# Tuning a minibinder against an S-adenosyl methyltransferase

The target is an S-adenosyl methyltransferase from Pseudonocardiaceae.

Target sequence: MVERGWIPNGIDLTRPSAARVYDAFLGGGHNFAVDREFARRAEQVFPGVSRACRANRAFLRRAVEFGVSQGVRQFLDIGSGIPTRGNVHEIAQQHSPDCRVVYVDNEAVAVAHSEMMLQGVRNTGVVDADLCRPEELLTHPVIRSLIDFDQPVMLLMLAVLHFVPDDEDPAQLVSRYMRRLAPGSLLAVTHATAAARPEEMSALERLYAGSTNPAKARTPEWIAGLFRDCESVPPGLCYVPDWRPDGALRPHPEHYIFYGGVGRRSAQVRQHSGEQTG

Starting binder: MITLKMTKEEYKKLDEFLEKLSKKNDGDYSGFHFQVIYKVSGDTATVAFEDDSEDLVDEFLEELEKEKEE

Co-folded model of the target and the binder:
Amino acid sequence: MVERGWIPNGIDLTRPSAARVYDAFLGGGHNFAVDREFARRAEQVFPGVSRACRANRAFLRRAVEFGVSQGVRQFLDIGSGIPTRGNVHEIAQQHSPDCRVVYVDNEAVAVAHSEMMLQGVRNTGVVDADLCRPEELLTHPVIRSLIDFDQPVMLLMLAVLHFVPDDEDPAQLVSRYMRRLAPGSLLAVTHATAAARPEEMSALERLYAGSTNPAKARTPEWIAGLFRDCESVPPGLCYVPDWRPDGALRPHPEHYIFYGGVGRRSAQVRQHSGEQTG
Amino acid sequence: MITLKMTKEEYKKLDEFLEKLSKKNDGDYSGFHFQVIYKVSGDTATVAFEDDSEDLVDEFLEELEKEKEE
Repeated sequence: MVERGWIPNGIDLTRPSAARVYDAFLGGGHNFAVDREFARRAEQVFPGVSRACRANRAFLRRAVEFGVSQGVRQFLDIGSGIPTRGNVHEIAQQHSPDCRVVYVDNEAVAVAHSEMMLQGVRNTGVVDADLCRPEELLTHPVIRSLIDFDQPVMLLMLAVLHFVPDDEDPAQLVSRYMRRLAPGSLLAVTHATAAARPEEMSALERLYAGSTNPAKARTPEWIAGLFRDCESVPPGLCYVPDWRPDGALRPHPEHYIFYGGVGRRSAQVRQHSGEQTG
Repeated sequence: MITLKMTKEEYKKLDEFLEKLSKKNDGDYSGFHFQVIYKVSGDTATVAFEDDSEDLVDEFLEELEKEKEE
């Protein structure tokens, strides 16, 4: 029976959240006026930010389709946010119904929304976990029940690592995840960069610095370093619209903020060397 | 904000209700906004709607009452 509810202590829906703002950029309905006003301000300081976010979401589809085409049947979507259209499980299970997908986010609101949206969906799970704690995350009971780490996994970290501050060492975090995955596993990353539009990105960063999710753009060279233990999947790392597009290349892909691609875990040799380097 | 506490089954009915409205509006959900904000326990959650969704919320609640009386 539906009853009037109340907002629990500690939840403040009057301030924008990065997850709801991203949903607003995508044209979704899981946001409020405060998030849409933030999104309008973001578009003013960085014309085209909404288009860039939509291109990043279109990259998610192409990356997941590629993963299924390579025989990958298991997906970890880290920093998955609020479910929108074109979710990983929808794409993967359309191509191969036995695909297993786990969504991970540390925002309780995003987790609660995902749990309600995903009820009754086979071979899926939602985990409330901190991506900055990979060993705890990867041993979570839901992940252990759905993911066989002796088989290839596609690890997705799309538009999330720019929210990880330098003192959490996001490059080392990626390395820690990749060491736990089987050979043939895939890493998909997209990350904000200022390389083409430094002044507009600086303004966007200042806007986000006043939010609960400060963001930091990084250079294409830094982003490439996340893949140093991977064999690059053609066309290699690029701005998102150029990564295996469906049709004609878009003009000025560098204007789309996000740089990244897909890498294949090359070998377990680094784990057996006894060397731990950042 | 308008907040409703509902079960998973009631949420599924909300999703179906909104899908019907979306089809009448050419697949556009932009006219109403909501967020699941809290999962209390078991199969229940709190859903928040913007204040300008009051008429849609009232319509949904009326639909649920009709189904309950069947």

Every structure and effect on binding here is computed by a prediction model, not measured.

## 1. Positions 36 and 61

With leucine in place of Val36 and valine in place of Leu61, the binder scores below the starting design. Val36, on the second strand, nestles against the target's helical Ala112, His113 and Met116, whereas leucine keeps only His113. Val61, on the second helix, hardly reaches target Val2. Either loss of packing could be responsible.

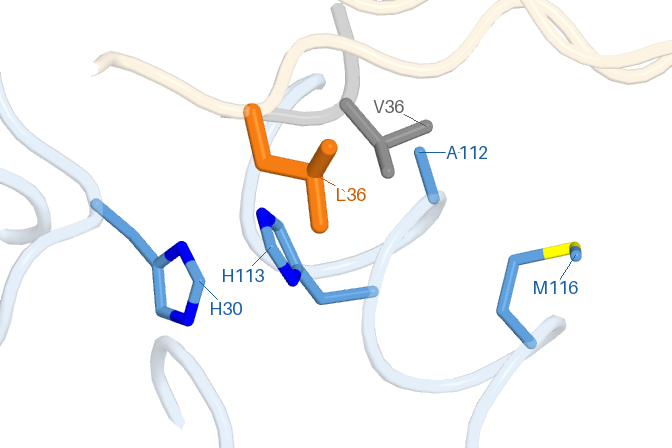
Leucine (orange) in place of Val36 (gray), with target Ala112, His113 and Met116 (blue). Dashes in these pictures mark polar contacts in a single prediction; some don't hold up in repeat predictions, and the text doesn't count them.

## 2. Positions 9, 33 and 37

Histidine in place of Glu9, leucine in place of His33 and histidine in place of Ile37 underperform badly in silico. No reliable pose emerges. Originally, His33 touches target Gly29, Asn31 and Arg36, and Ile37 meets target Leu13, a greasy partner that may suit histidine poorly.

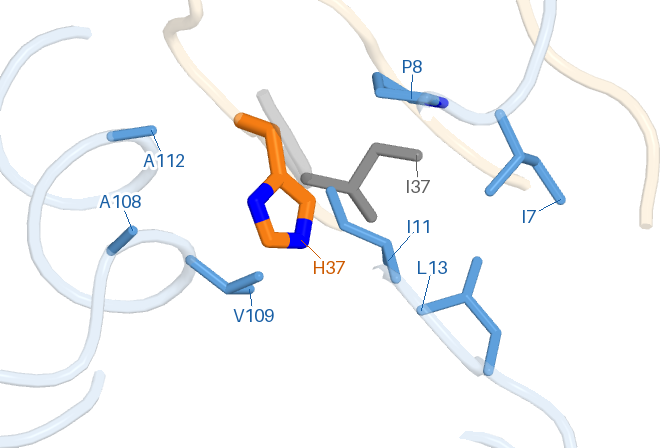
Histidine in place of Ile37, overlaid on the earlier pose, near target Ile7 and Leu13.

## 3. Positions 10 and 36

A variant with methionine in place of Glu10 and phenylalanine in place of Val36 is predicted to bind far worse. Its placement is uncertain. Methionine cannot reproduce Glu10's hydrogen bonds to the backbone of target Met1 and Val2, and phenylalanine, like leucine earlier, may be too bulky against the target helix.

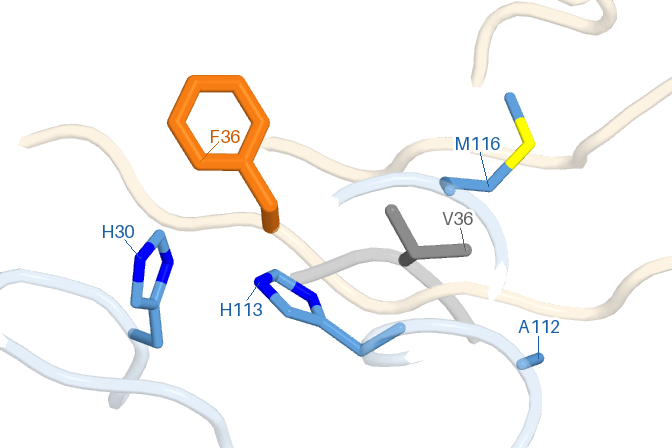
Phenylalanine in place of Val36, overlaid on the earlier pose, near target Ala112, His113 and Met116.

## 4. Positions 11 and 38

Phenylalanine in place of Tyr11 and glycine in place of Tyr38 score about level with the start. Phe11, on the first helix, still covers target Met116 and Met117 and adds His113, so the hydroxyl looks dispensable. Gly38 gives up most of the packing against target Pro8 and Ile11, a loss that gains elsewhere may mask.

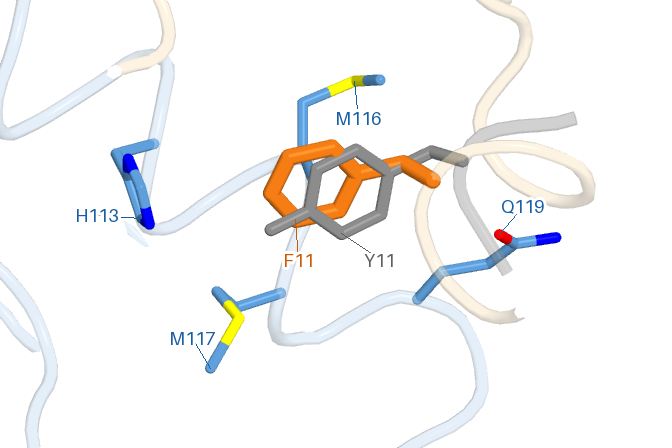
Phenylalanine in place of Tyr11, beside target His113, Met116 and Met117.

## 5. Positions 1 and 34

With aspartate in place of Met1 and methionine in place of Phe34, the design scores far below the start. It finds no dependable pose. The binder's Met1 normally lies against target Ile7, Leu13 and Phe32, where a charge is probably costly. Phe34's ring against target His30 also goes, so the blame cannot be assigned.

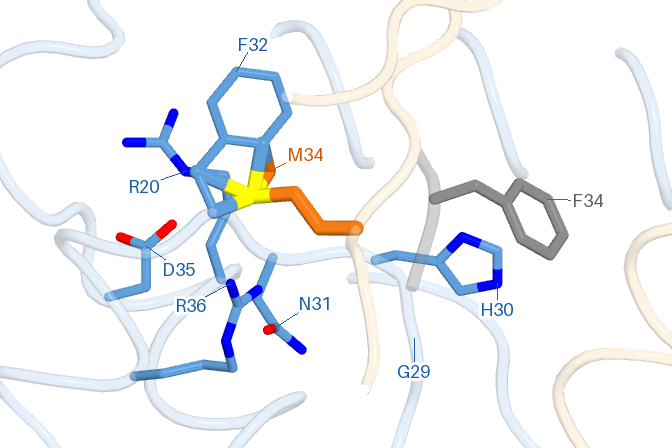
Methionine in place of Phe34, with target Gly29, His30 and Phe32.

## 6. Positions 11, 18, 44 and 46

Phenylalanine in place of Tyr11, arginine in place of Leu18 and glutamate in place of both Thr44 and Thr46 leave predicted binding about unchanged. Phe11 keeps target Met116 and Met117. Arg18 adds hydrogen bonds to target Gly29 and His30 without a net benefit, and neither third-strand glutamate makes a lasting contact.

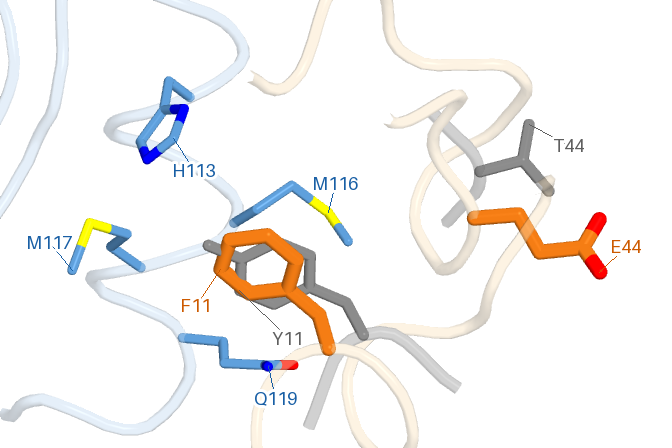
Phenylalanine in place of Tyr11 and glutamate in place of Thr44, with target Met116 and Met117.

## 7. Positions 3, 33 and 35

Valine in place of Thr3, asparagine in place of His33 and methionine in place of Gln35 roughly match the start in silico. Val3 loses threonine's side-chain hydrogen bonds but keeps the first strand's backbone pairing with target Gly5. Asn33 only grazes target Gly29. Met35 trades contacts with target Phe32, Val109 and His113 for backbone bonds to Gly29 and His30.

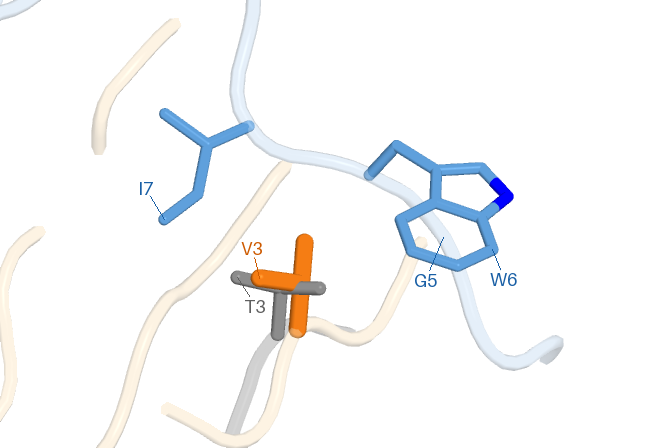
Valine in place of Thr3, alongside target Gly5, Trp6 and Ile7.

## 8. Positions 33 and 46

Asparagine in place of His33 and tyrosine in place of Thr46 outperform the start in silico, making this variant the current lead. Tyr46 reaches target Trp6 from a position that had no stable contact, and binder Lys5 gains a salt bridge to target Glu3. Asn33 sheds most of histidine's contacts, so the new ring is the likelier contributor, though it is not tested alone.

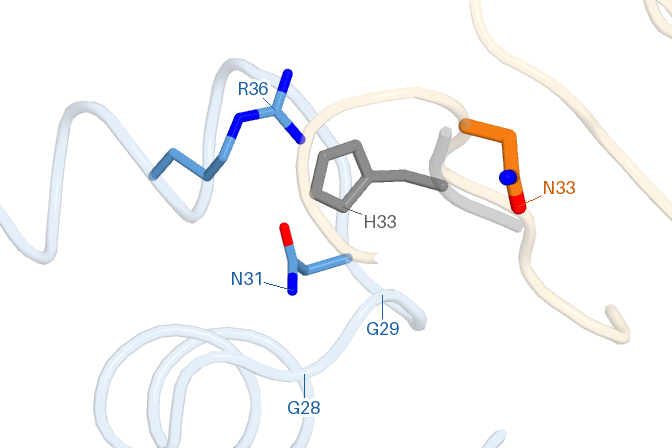
Asparagine in place of His33, near target Gly29, Asn31 and Arg36.

## 9. Positions 3 and 8

Adding valine in place of Thr3 and phenylalanine in place of Lys8 gives a design predicted to bind better, and both swaps stay. Phe8 meets target Met116 and Gln119 as lysine did, but a ring plausibly suits methionine better. The first strand also changes register: Val3 pairs with target Glu3, while binder Met1 takes over target Gly5.

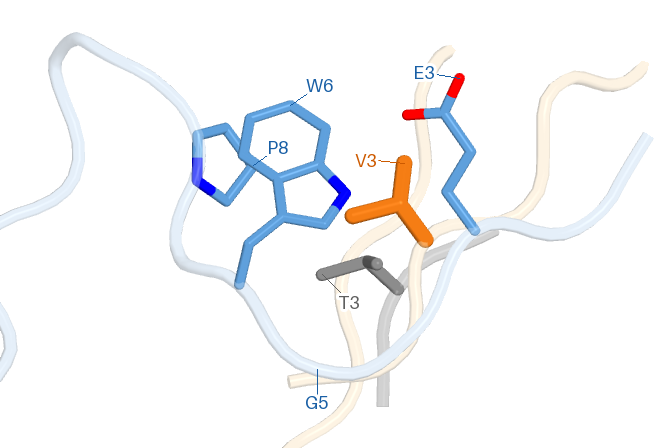
Valine in place of Thr3, with target Glu3, Gly5 and Pro8.

## 10. Positions 5, 33, 40 and 58

This variant has methionine in place of Lys5, serine in place of Asn33, arginine in place of Val40 and isoleucine in place of Asp58, and scores far below the current lead. The pose moves, and Ser33 remains peripheral. Salt bridges from Lys5 to target Glu3 and from Asp58 to target Arg4 vanish, as does Val40's packing against target Ala112 and Glu115.

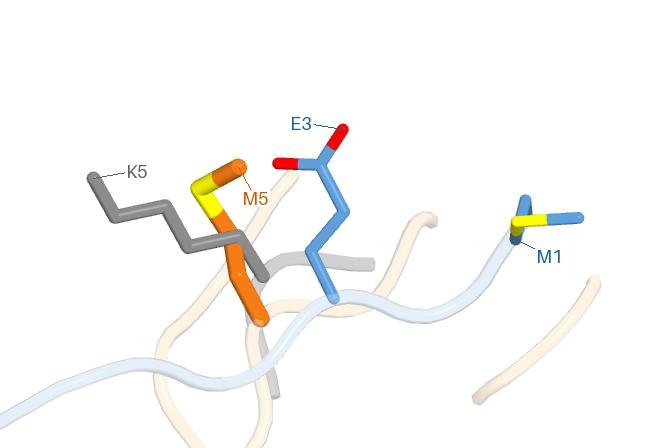
Methionine in place of Lys5, with target Met1 and Glu3.

## 11. Positions 5 and 38

Isoleucine in place of Lys5 and histidine in place of Tyr38 underperform the current lead in silico. The binder settles differently: Ile5 pairs with the backbone of target Glu3 but cannot form the salt bridge, and His38 holds target Pro8 while losing Ile11. Lysine's charge may matter, although neither of its replacements is tested alone.

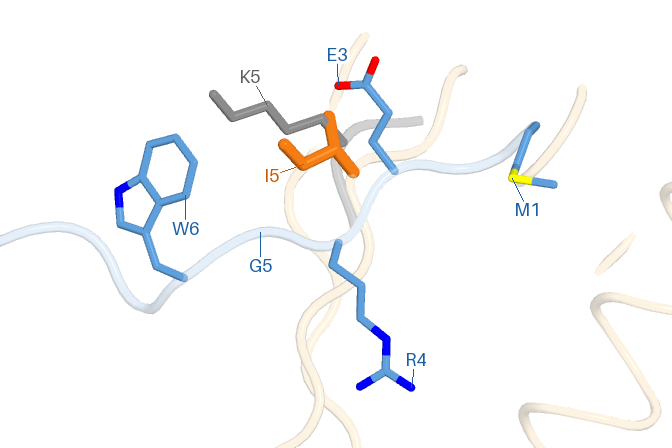
Isoleucine in place of Lys5, beside target Glu3, Arg4 and Gly5.

## 12. Positions 8 and 50

With tyrosine in place of Phe8 and leucine in place of Glu50, the design is predicted to bind far worse. No trustworthy pose results. In the current lead, Glu50 forms a salt bridge with target Arg36 and a hydrogen bond to the backbone of target Ala33. Leucine can do neither, which probably matters more than the added hydroxyl.

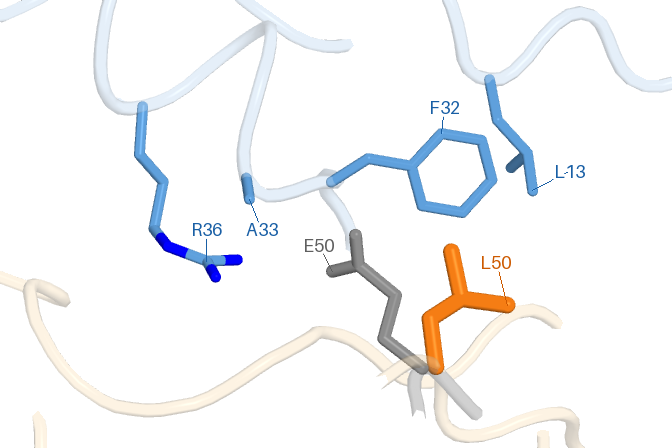
Leucine in place of Glu50, overlaid on the earlier pose, near target Phe32, Ala33 and Arg36.

## 13. Positions 29, 35, 50 and 53

Glutamate in place of Tyr29, methionine in place of Gln35, aspartate in place of Glu50 and phenylalanine in place of Ser53 score above the current lead and are all kept. Asp50 preserves the bonds to target Ala33 and Arg36, Met35 repeats the backbone bonds glutamine makes by this stage, and Glu29 and Phe53 have no settled target partner. Binder Val3 pairs with target Gly5 again, but the swapped residues' own contacts do not explain the gain.

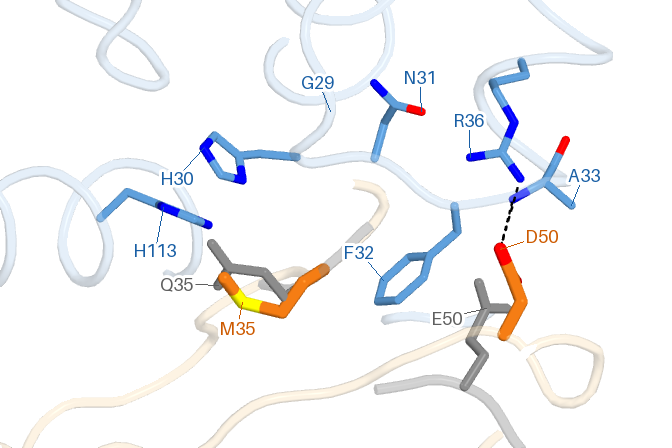
Aspartate in place of Glu50 and methionine in place of Gln35, with target Gly29, His30, Ala33 and Arg36.

## 14. Positions 11, 18 and 42

Phenylalanine in place of Tyr11, histidine in place of Leu18 and proline in place of Gly42 outperform the current lead in silico and carry forward. In an adjusted pose, Phe11 covers target Met117 as well as Met116, and binder Glu29 reaches target Gly28 and Arg85. His18 and Pro42 only brush the target, though proline may stiffen its loop. Earlier Phe11 variants were neutral, so that swap cannot claim sole credit.

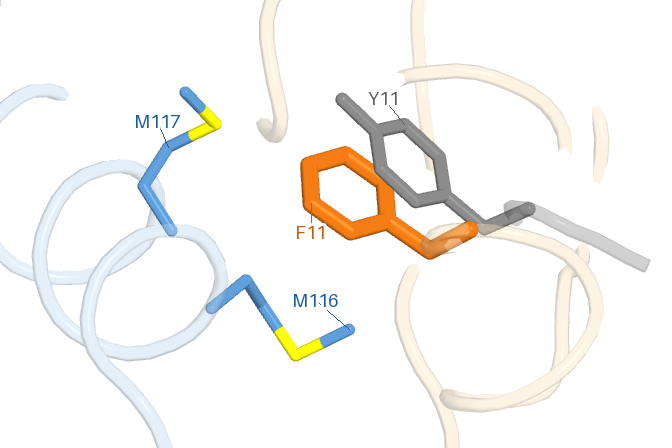
Phenylalanine in place of Tyr11, with target Met116 and Met117.

## 15. Positions 15, 34 and 46

Threonine in place of Asp15, aspartate in place of Phe34 and phenylalanine in place of Tyr46 score far below the current lead. The binder cannot be placed with confidence. Losing Phe34's ring against target His30 and His113 is a plausible cause, since Asp15 is marginal and Phe46 retains a ring for target Trp6 and Pro8.

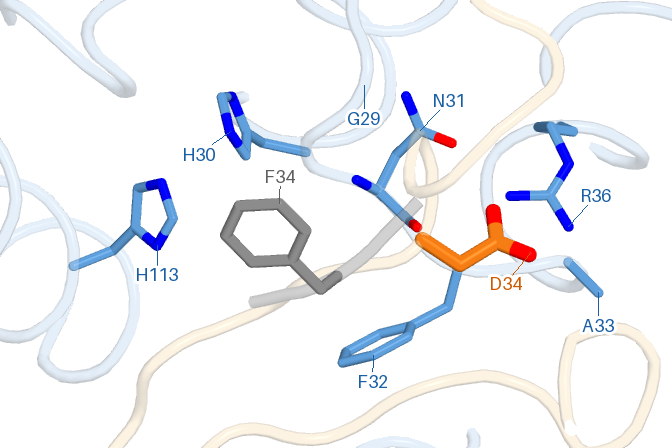
Aspartate in place of Phe34, overlaid on the earlier pose, near target Gly29, His30 and His113.

## 16. Positions 10 and 15

Arginine in place of Glu10 and asparagine in place of Asp15 score about even with the current lead and are not kept. Arg10 rests against target Met1 and Val2, while Asn15, like aspartate, only skims target Met117. Binder Phe34 loses target His113, perhaps offsetting any gain.

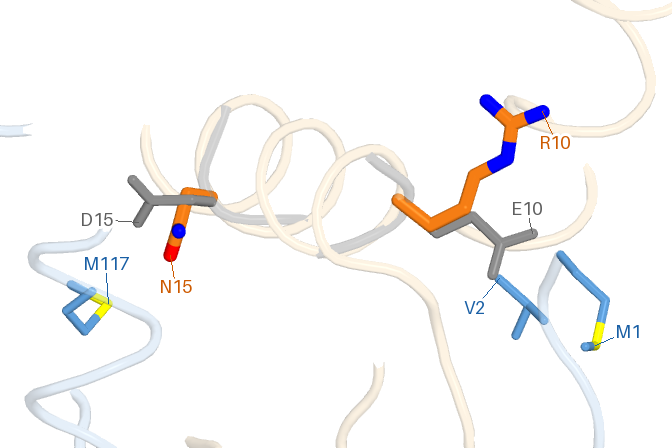
Arginine in place of Glu10 and asparagine in place of Asp15, with target Met1, Val2 and Met117.

## What the predictions favor

The best design is variant 14, predicted to bind far better than the start, with a confidently modelled interface.

Final binder: MIVLKMTFEEFKKLDEFHEKLSKKNDGDESGFNFMVIYKVSPDTAYVAFDDDFEDLVDEFLEELEKEKEE

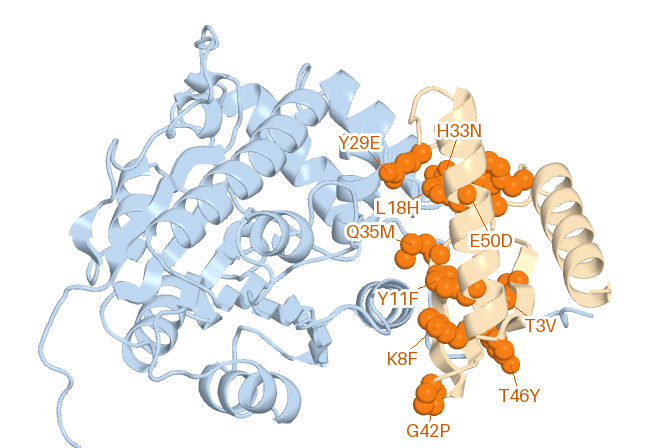
The final complex, with the target pale blue, the binder pale orange and side chains that differ from the start as orange spheres.

Along the target's N-terminal loop, the predictions favor backbone pairing from binder Val3 and Lys5 to target Gly5 and Glu3. Nonpolar packing flanks it: binder Met1 and Ile37 against target Ile7, Leu13 and Phe32, and the rings of binder Tyr38 and Tyr46 across target Trp6, Pro8 and Ile11.

Against the target helix spanning Ala112 to Met117, they favor a compact valine at binder position 36 and aromatic rings at 8 and 11. Binder Phe34 and Met35 both pack against target His30 and His113.

Charge is favored where it has a partner: binder Lys5 with target Glu3, an acid at binder position 50 with target Arg36, and possibly binder Glu29 with target Arg85.

In the binder, the predictions argue against enlarging Val36, putting polar residues at 1 or 37, removing Phe34's ring, or neutralizing 5 or 50. Every variant combines swaps, so each of these preferences remains an inference.